# Mutations at the interface of a minibinder with Csm2

The target was the CRISPR system Cms protein Csm2 from *Succinivibrio*.

Target sequence: MAPNNYHNKGNYSQNRNDNSNRGFQNNKNGFAPKTVQSVPYKQLSDLNYVDTAEEVVKTLERDNKDKIKLTTSQIRNLLAMTSEILNKINSSKSAEETNPEISPAIVQYLNSFKIRSVYECGRTPSVKDFINKAHILEHLKEIKTMNDCELFCHYMEALVAYHRYQGGKD

Starting minibinder: QEFSVEELAAIQEMLDRIVELMSNDNDDDFESFLKSNKGSPAFQFIMKHIEQFAKEDADDDDYDPDQFFRSLIRVYRSQ

Folding the sequences together gives this model.
């Protein structure tokens, strides 16, 4: 059985402040919280996506020299597709509709992005780690409106920004 | 290519099925899936993209796709 994220509401706010370096004492606990290594899925919002991206990047796999394994070049094509989608959103906006459902044209770009994500997961273990921890496939399934899609694209941008801030290599 | 709403939904469903098969790691289910679906437009659209990505990566020294993708591409190309 893989380590399981269980939800204990009392531990989140208190343990996150001092939980950066407790692995040796807690890894043999019969009731060991493993959620320190991943961020639980939650729906993105304008208020949370930047902080969510920061927390995800903090959980990415590191090598034995404490360097993030993922490089920006390993997700370059996903980032280029994110930029294309955002451009299509901006060119498709109508003054008469504030938050329409995504158009068939946008769905086609999202399908291509999803195909690339699946391909990259099978090719590159560090990209698989990133896709899983950032919940990319789950977030893609929840995109229904143009605002949802735009928020997803900004989440991708925030992930890259924090990757660089945390010392990630290109 | 322009796709109808129905065709786009079929592509999304096919992608979900492929993701499930990647997690399943069952060769018999994989072969049955490929035989049943290799003529469908949704599957061909997906594999056309995956084959394009694999061609772009073919001269990359670090390219080492897992068994599932090797089998998927091989069956697609045998068509």
């Amino acid at each position: 059985m893989a380590p399981n994220n269980y939800h204990n509401k009392g531990n989140y706010s208190q343990n996150r402040n001092d939980n950066s370096n407790r692995g040796f004492q807690n890894n043999k606990n019969g009731f060991a919280p493993k959620t320190v290594q991943s961020v639980p899925y939650k729906q993105l919002s304008d208020l949370n996506y930047v902080d969510t991206a920061e927390e995800v990047v903090k959980t990415l796999e590191r090598d034995n020299k404490d360097k993030i394994k993922l490089t920006t070049s390993q997700i370059r094509n996903l980032l280029a597709m994110t930029s294309e989608i955002l451009n299509k959103i901006n060119s498709s906006k109508s003054a008469e509709e504030t938050n329409p459902e995504i158009s068939p044209a946008i769905v086609q770009y999202l399908n291509s992005f999803k195909i690339r994500s699946v391909y990259e997961c099978g090719r590159t273990p560090s990209v698989k780690d990133f896709i899983n921890k950032a919940h990319i496939l789950e977030h893609l399934k929840e995109i229904k409106t143009m605002n949802d899609c735009e928020l997803f694209c900004h989440y991708m941008e925030a992930l890259v920004a924090y990757h660089r801030y945390q010392g990630g290599k290109d | 290519q322009e796709f109808s709403v129905e065709e786009l939904a079929a592509i999304q469903e096919m992608l979900d099925r492929i993701v499930e098969l990647m997690s399943n790691d069952n060769d018999d289910d994989f072969e049955s899936f490929l035989k049943s679906n290799k003529g469908s437009p949704a599957f061909q659209f997906i594999m056309k993209h995956i084959e394009q990505f694999a061609k772009e990566d073919a001269d990359d020294d670090d390219y080492d796709p897992d068994q599932f993708f090797r089998s998927l591409i091989r069956v697609y190309r045998s068509q």

All structures and binding effects were predicted from computer models of the interface, and none was measured.

## Polar residues of helix 1

The first mutant, D16G, left predicted binding essentially unchanged. D16, in the binder's helix 1, had formed a salt bridge with target K114, whereas glycine made no steady contact. Binder H49 meanwhile gained a hydrogen bond to target S112. The salt bridge appeared dispensable, but the starting design remained the running best.

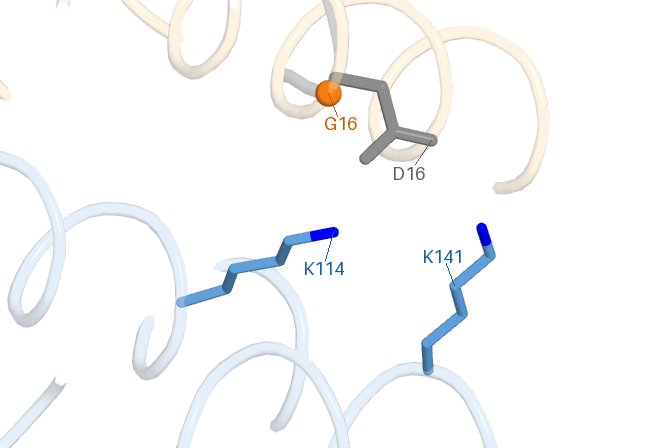
D16G beside target K114 and K141, with the old side chain in gray, the new one in orange and target residues in blue. In every panel, a dashed line is a polar contact in that particular model; some don't hold up in repeat predictions, and the text doesn't count them.

Q12K was predicted to be tolerated and was not kept. The glutamine had only grazed target V107 and N111, and the lysine similarly brushed N111 and K114. Elsewhere, a salt bridge formed between binder D66 and target K128, while that between binder E56 and target R116 was lost, possibly an even exchange.

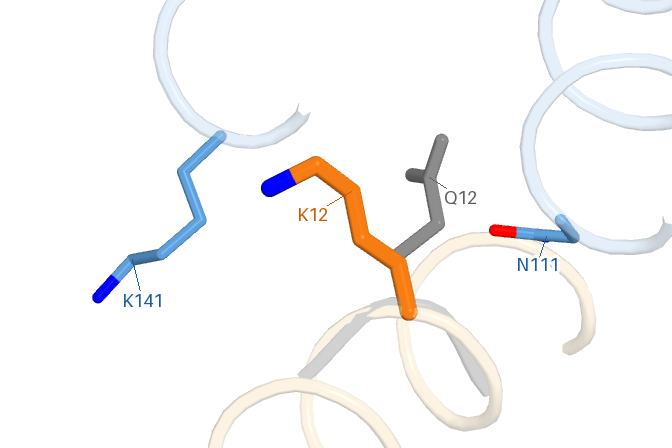
Q12K near target N111 and K141, with the old binder laid onto the new pose.

## Helix 3 and the end of helix 1

F45I+D60N ranked about level with the running best and was set aside. F45, in helix 3, had packed against target I115, and the loop residue D60 had paired with target R123. Neither replacement kept a steady contact, which suggested that these interactions contributed little.

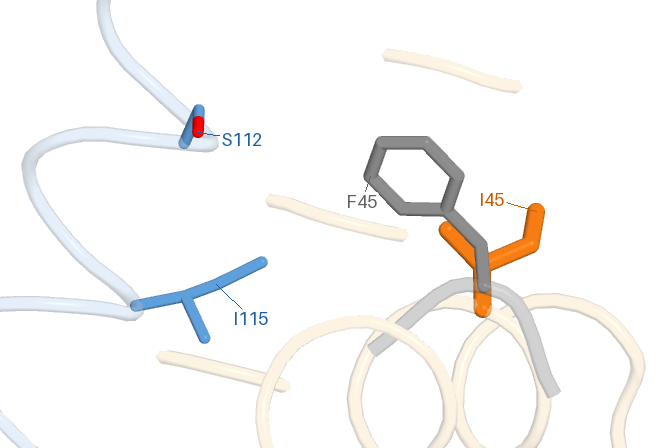
F45I with target S112 and I115.

S23E was predicted to bind better and became the running best. Neither serine nor glutamate at this helix 1 position touched the target steadily, so direct contacts did not explain the gain. The added negative charge may have suited a target surface rich in lysine and arginine.

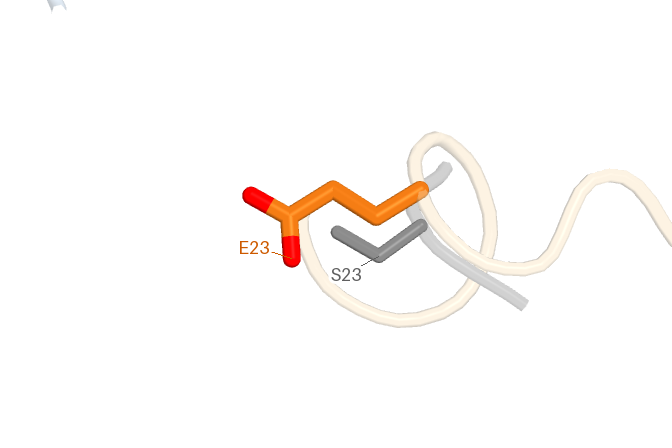
S23E, with no target residue close enough to be drawn.

For F45V, the predicted effect was neutral, and phenylalanine was retained. Valine gave up the contact with target I115, and the pose shifted. Binder F68 and L72 settled against target Y119, and L72 also met G122, while binder Y63, D66 and F69 lost contacts with target R123, G122 and V118, respectively. Again, the ring at position 45 seemed optional.

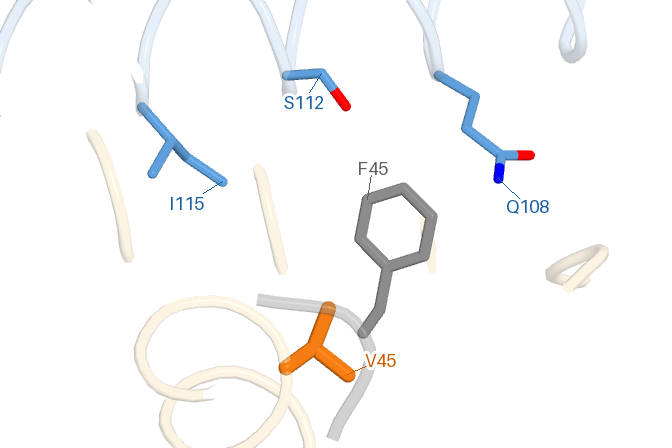
F45V with target Q108, S112 and I115.

A54I made no appreciable difference to the ranking and was dropped. The alanine in helix 3 had scarcely reached target Y119. The larger isoleucine packed against it, but binder I50 lost its own contact with that ring, so one hydrophobic contact apparently just replaced another.

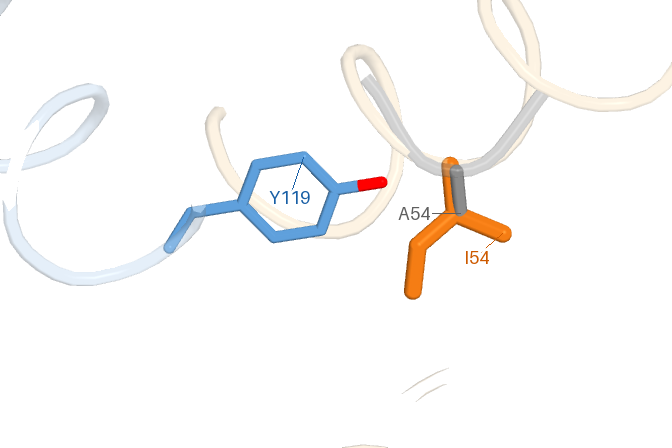
A54I next to target Y119.

Q12I+D57N was predicted to bind far worse, and no reliable pose emerged. In the running best, Q12 lay lightly against target N111 and K114, while D57 in helix 3 hydrogen-bonded to target Y119 and both packed and formed a salt bridge with R123. Removing the charge at position 57 was a plausible cause, but neither mutation was tested alone. Both were discarded.

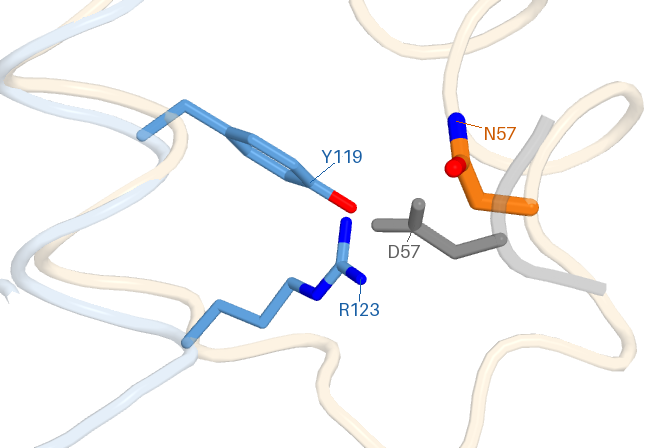
D57N with target Y119 and R123, the mutant laid onto the earlier design's pose.

## Helix 1 and the loops

With I11L, predicted binding was reduced, and isoleucine stayed. Both side chains packed against target N111 from helix 1, but in the mutant, binder L8 lost its contact with target Q108. Moving the branch point of the side chain may have disturbed the neighboring packing.

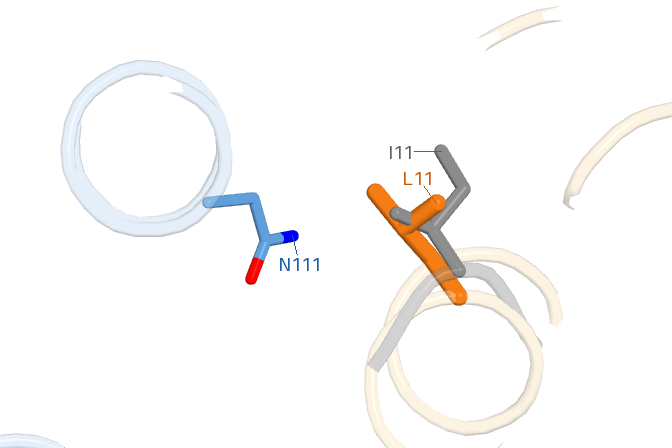
I11L against target N111.

L8N ranked higher and was carried forward with S23E. Leucine had packed against target P104, V107 and Q108. Asparagine still touched V107 and added hydrogen bonds to target N111 and the backbone of P104. Binder F3 also gained a backbone hydrogen bond to target Q108, and binder Q12 packed against N111. This partly polar patch seemed better served by an amide, which can both donate and accept hydrogen bonds, than by a hydrocarbon.

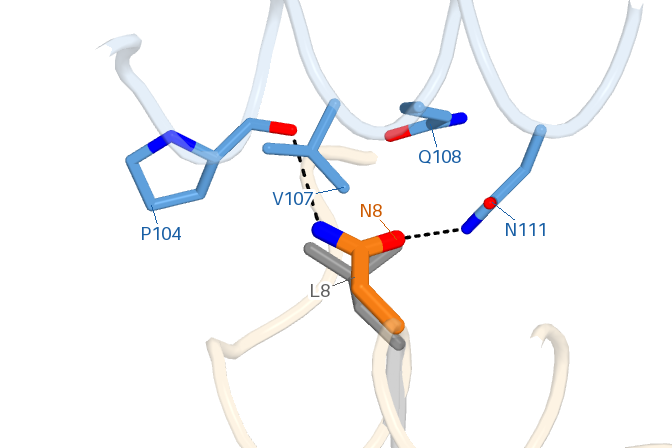
L8N among target P104, V107, Q108 and N111.

E2Y+V19L was predicted to be advantageous, and both mutations joined the running best. In the N-terminal loop, E2 had only skirted target A105 and Q108, whereas tyrosine packed against these and P104. In helix 1, L19 kept the valine's contact with target V118 and extended to L137. Binder L15 also reached V118, and binder Q12 hydrogen-bonded to target K114 and packed against K141. In exchange, binder F3 lost its bond to Q108, and binder N8 its contacts with P104 and V107. Broader nonpolar packing probably outweighed these losses, although neither mutation could be credited separately.

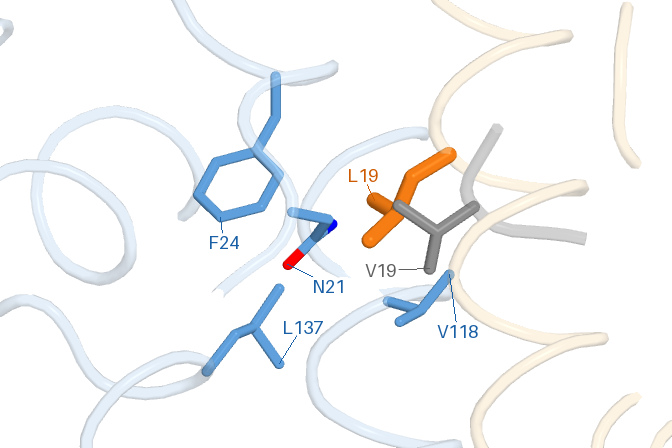
V19L with target N21, F24, V118 and L137.

The predicted effect of M22Q+D64G was negative, and the pair was rejected. M22 in helix 1 had packed against target C121 and G122, but the more polar glutamine found no steady partner. Loop position 64 only grazed target R123 with either residue. Binder F3 and N8 regained their earlier contacts, while binder Y2 left target P104 and Q108 and binder Q12 lost its bond to K114. Lost methionine packing could have been responsible, as could the loop's reduced charge or greater flexibility.

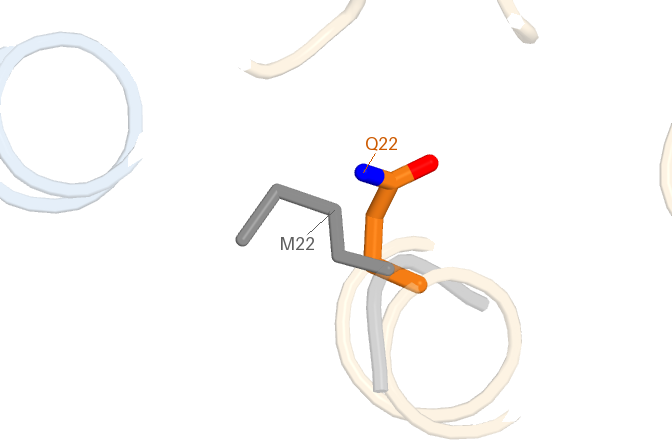
M22Q, with the old binder laid onto the new pose and no target residue close enough to be drawn.

P65D ranked lower and was not adopted. Proline and aspartate alike made only marginal contact with target R123, so the added charge brought no salt bridge. The pose shifted, and binder Y2 and Q12 lost the same contacts as in the preceding mutant, although binder F3 and N8 gained some. Proline's rigidity may have helped to hold this loop in a useful conformation.

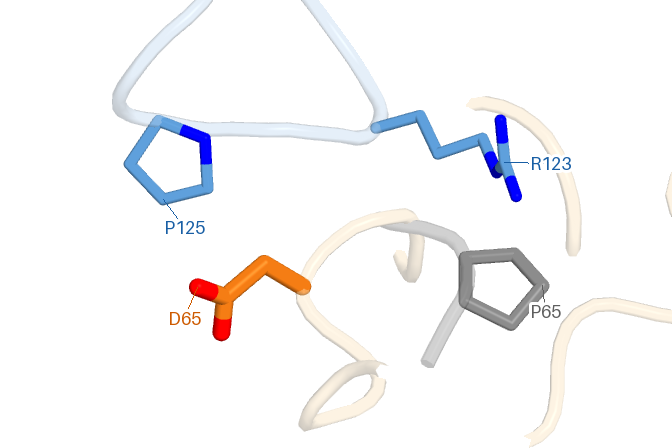
P65D near target R123 and P125, with the old binder laid onto the new pose.

Predicted binding was unchanged by E7Q, which was not retained. Neither residue at this helix 1 position engaged the target steadily, consistent with a site where charge mattered little.

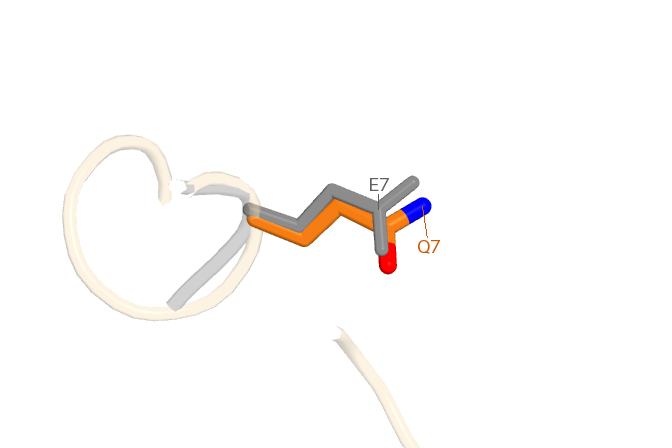
E7Q, with no target residue near enough to be drawn.

## Helix 3 around target I115

I50L was predicted to bind worse, leaving the running best in place. Leucine packed against target I115 and Y119, as isoleucine had, but the pose moved. Binder Y2 lost target Q108, and binder Q12 traded target K114 and K141 for a hydrogen bond to N111. New contacts from binder F3 and N8 apparently did not compensate. Side-chain shape seemed to matter here as well as hydrophobicity.

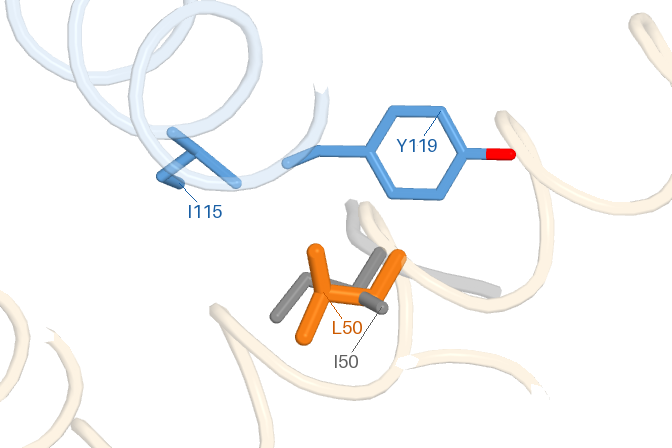
I50L against target I115 and Y119.

H49F was predicted to be severely damaging and was discarded. Histidine had packed against target S112 and I115 while hydrogen-bonding to S112. Phenylalanine preserved the packing but could not form that bond, and the pose shifted. A nonpolar ring probably left the serine hydroxyl without a suitable partner.

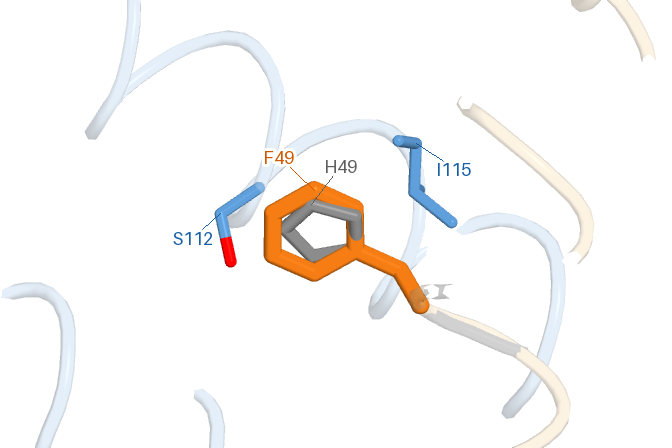
H49F with target S112 and I115.

## The interface as a whole

The best design combined E2Y+L8N+V19L+S23E. It ranked far higher than the starting design, and its interface was predicted with confidence. In this model, binder E23 formed a salt bridge with target K128, a contact not seen when the mutation was introduced.

Final minibinder: QYFSVEENAAIQEMLDRILELMENDNDDDFESFLKSNKGSPAFQFIMKHIEQFAKEDADDDDYDPDQFFRSLIRVYRSQ

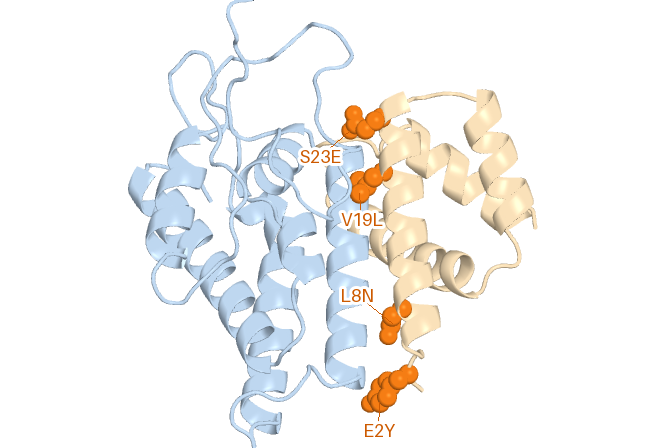
The final complex, with the target in pale blue, the binder in pale orange and side chains that differ from the start as orange spheres.

The predictions favored hydrophobic coverage of target I115, V118 and Y119, supplied by binder L15, L19, I46, I50, F53 and F69. The best design extended this packing with M22 against target C121 and G122, and with Y2 against target P104, A105 and Q108, though those positions were changed only in double mutants. Polar target residues were best met by hydrogen-bonding side chains, with binder N8 facing N111 and binder H49 facing S112. Acidic residues at binder positions 23, 56 and 57 complemented target K128, R116 and R123, whereas the charges at positions 7, 16 and 60 and the ring at 45 appeared dispensable.

The predictions argued against replacing binder H49 with a nonpolar ring, exchanging isoleucine for leucine at 11 or 50, and substituting aspartate for P65. Less certainly, because the evidence came from paired mutations, they also disfavored neutralizing D57 or making position 22 polar.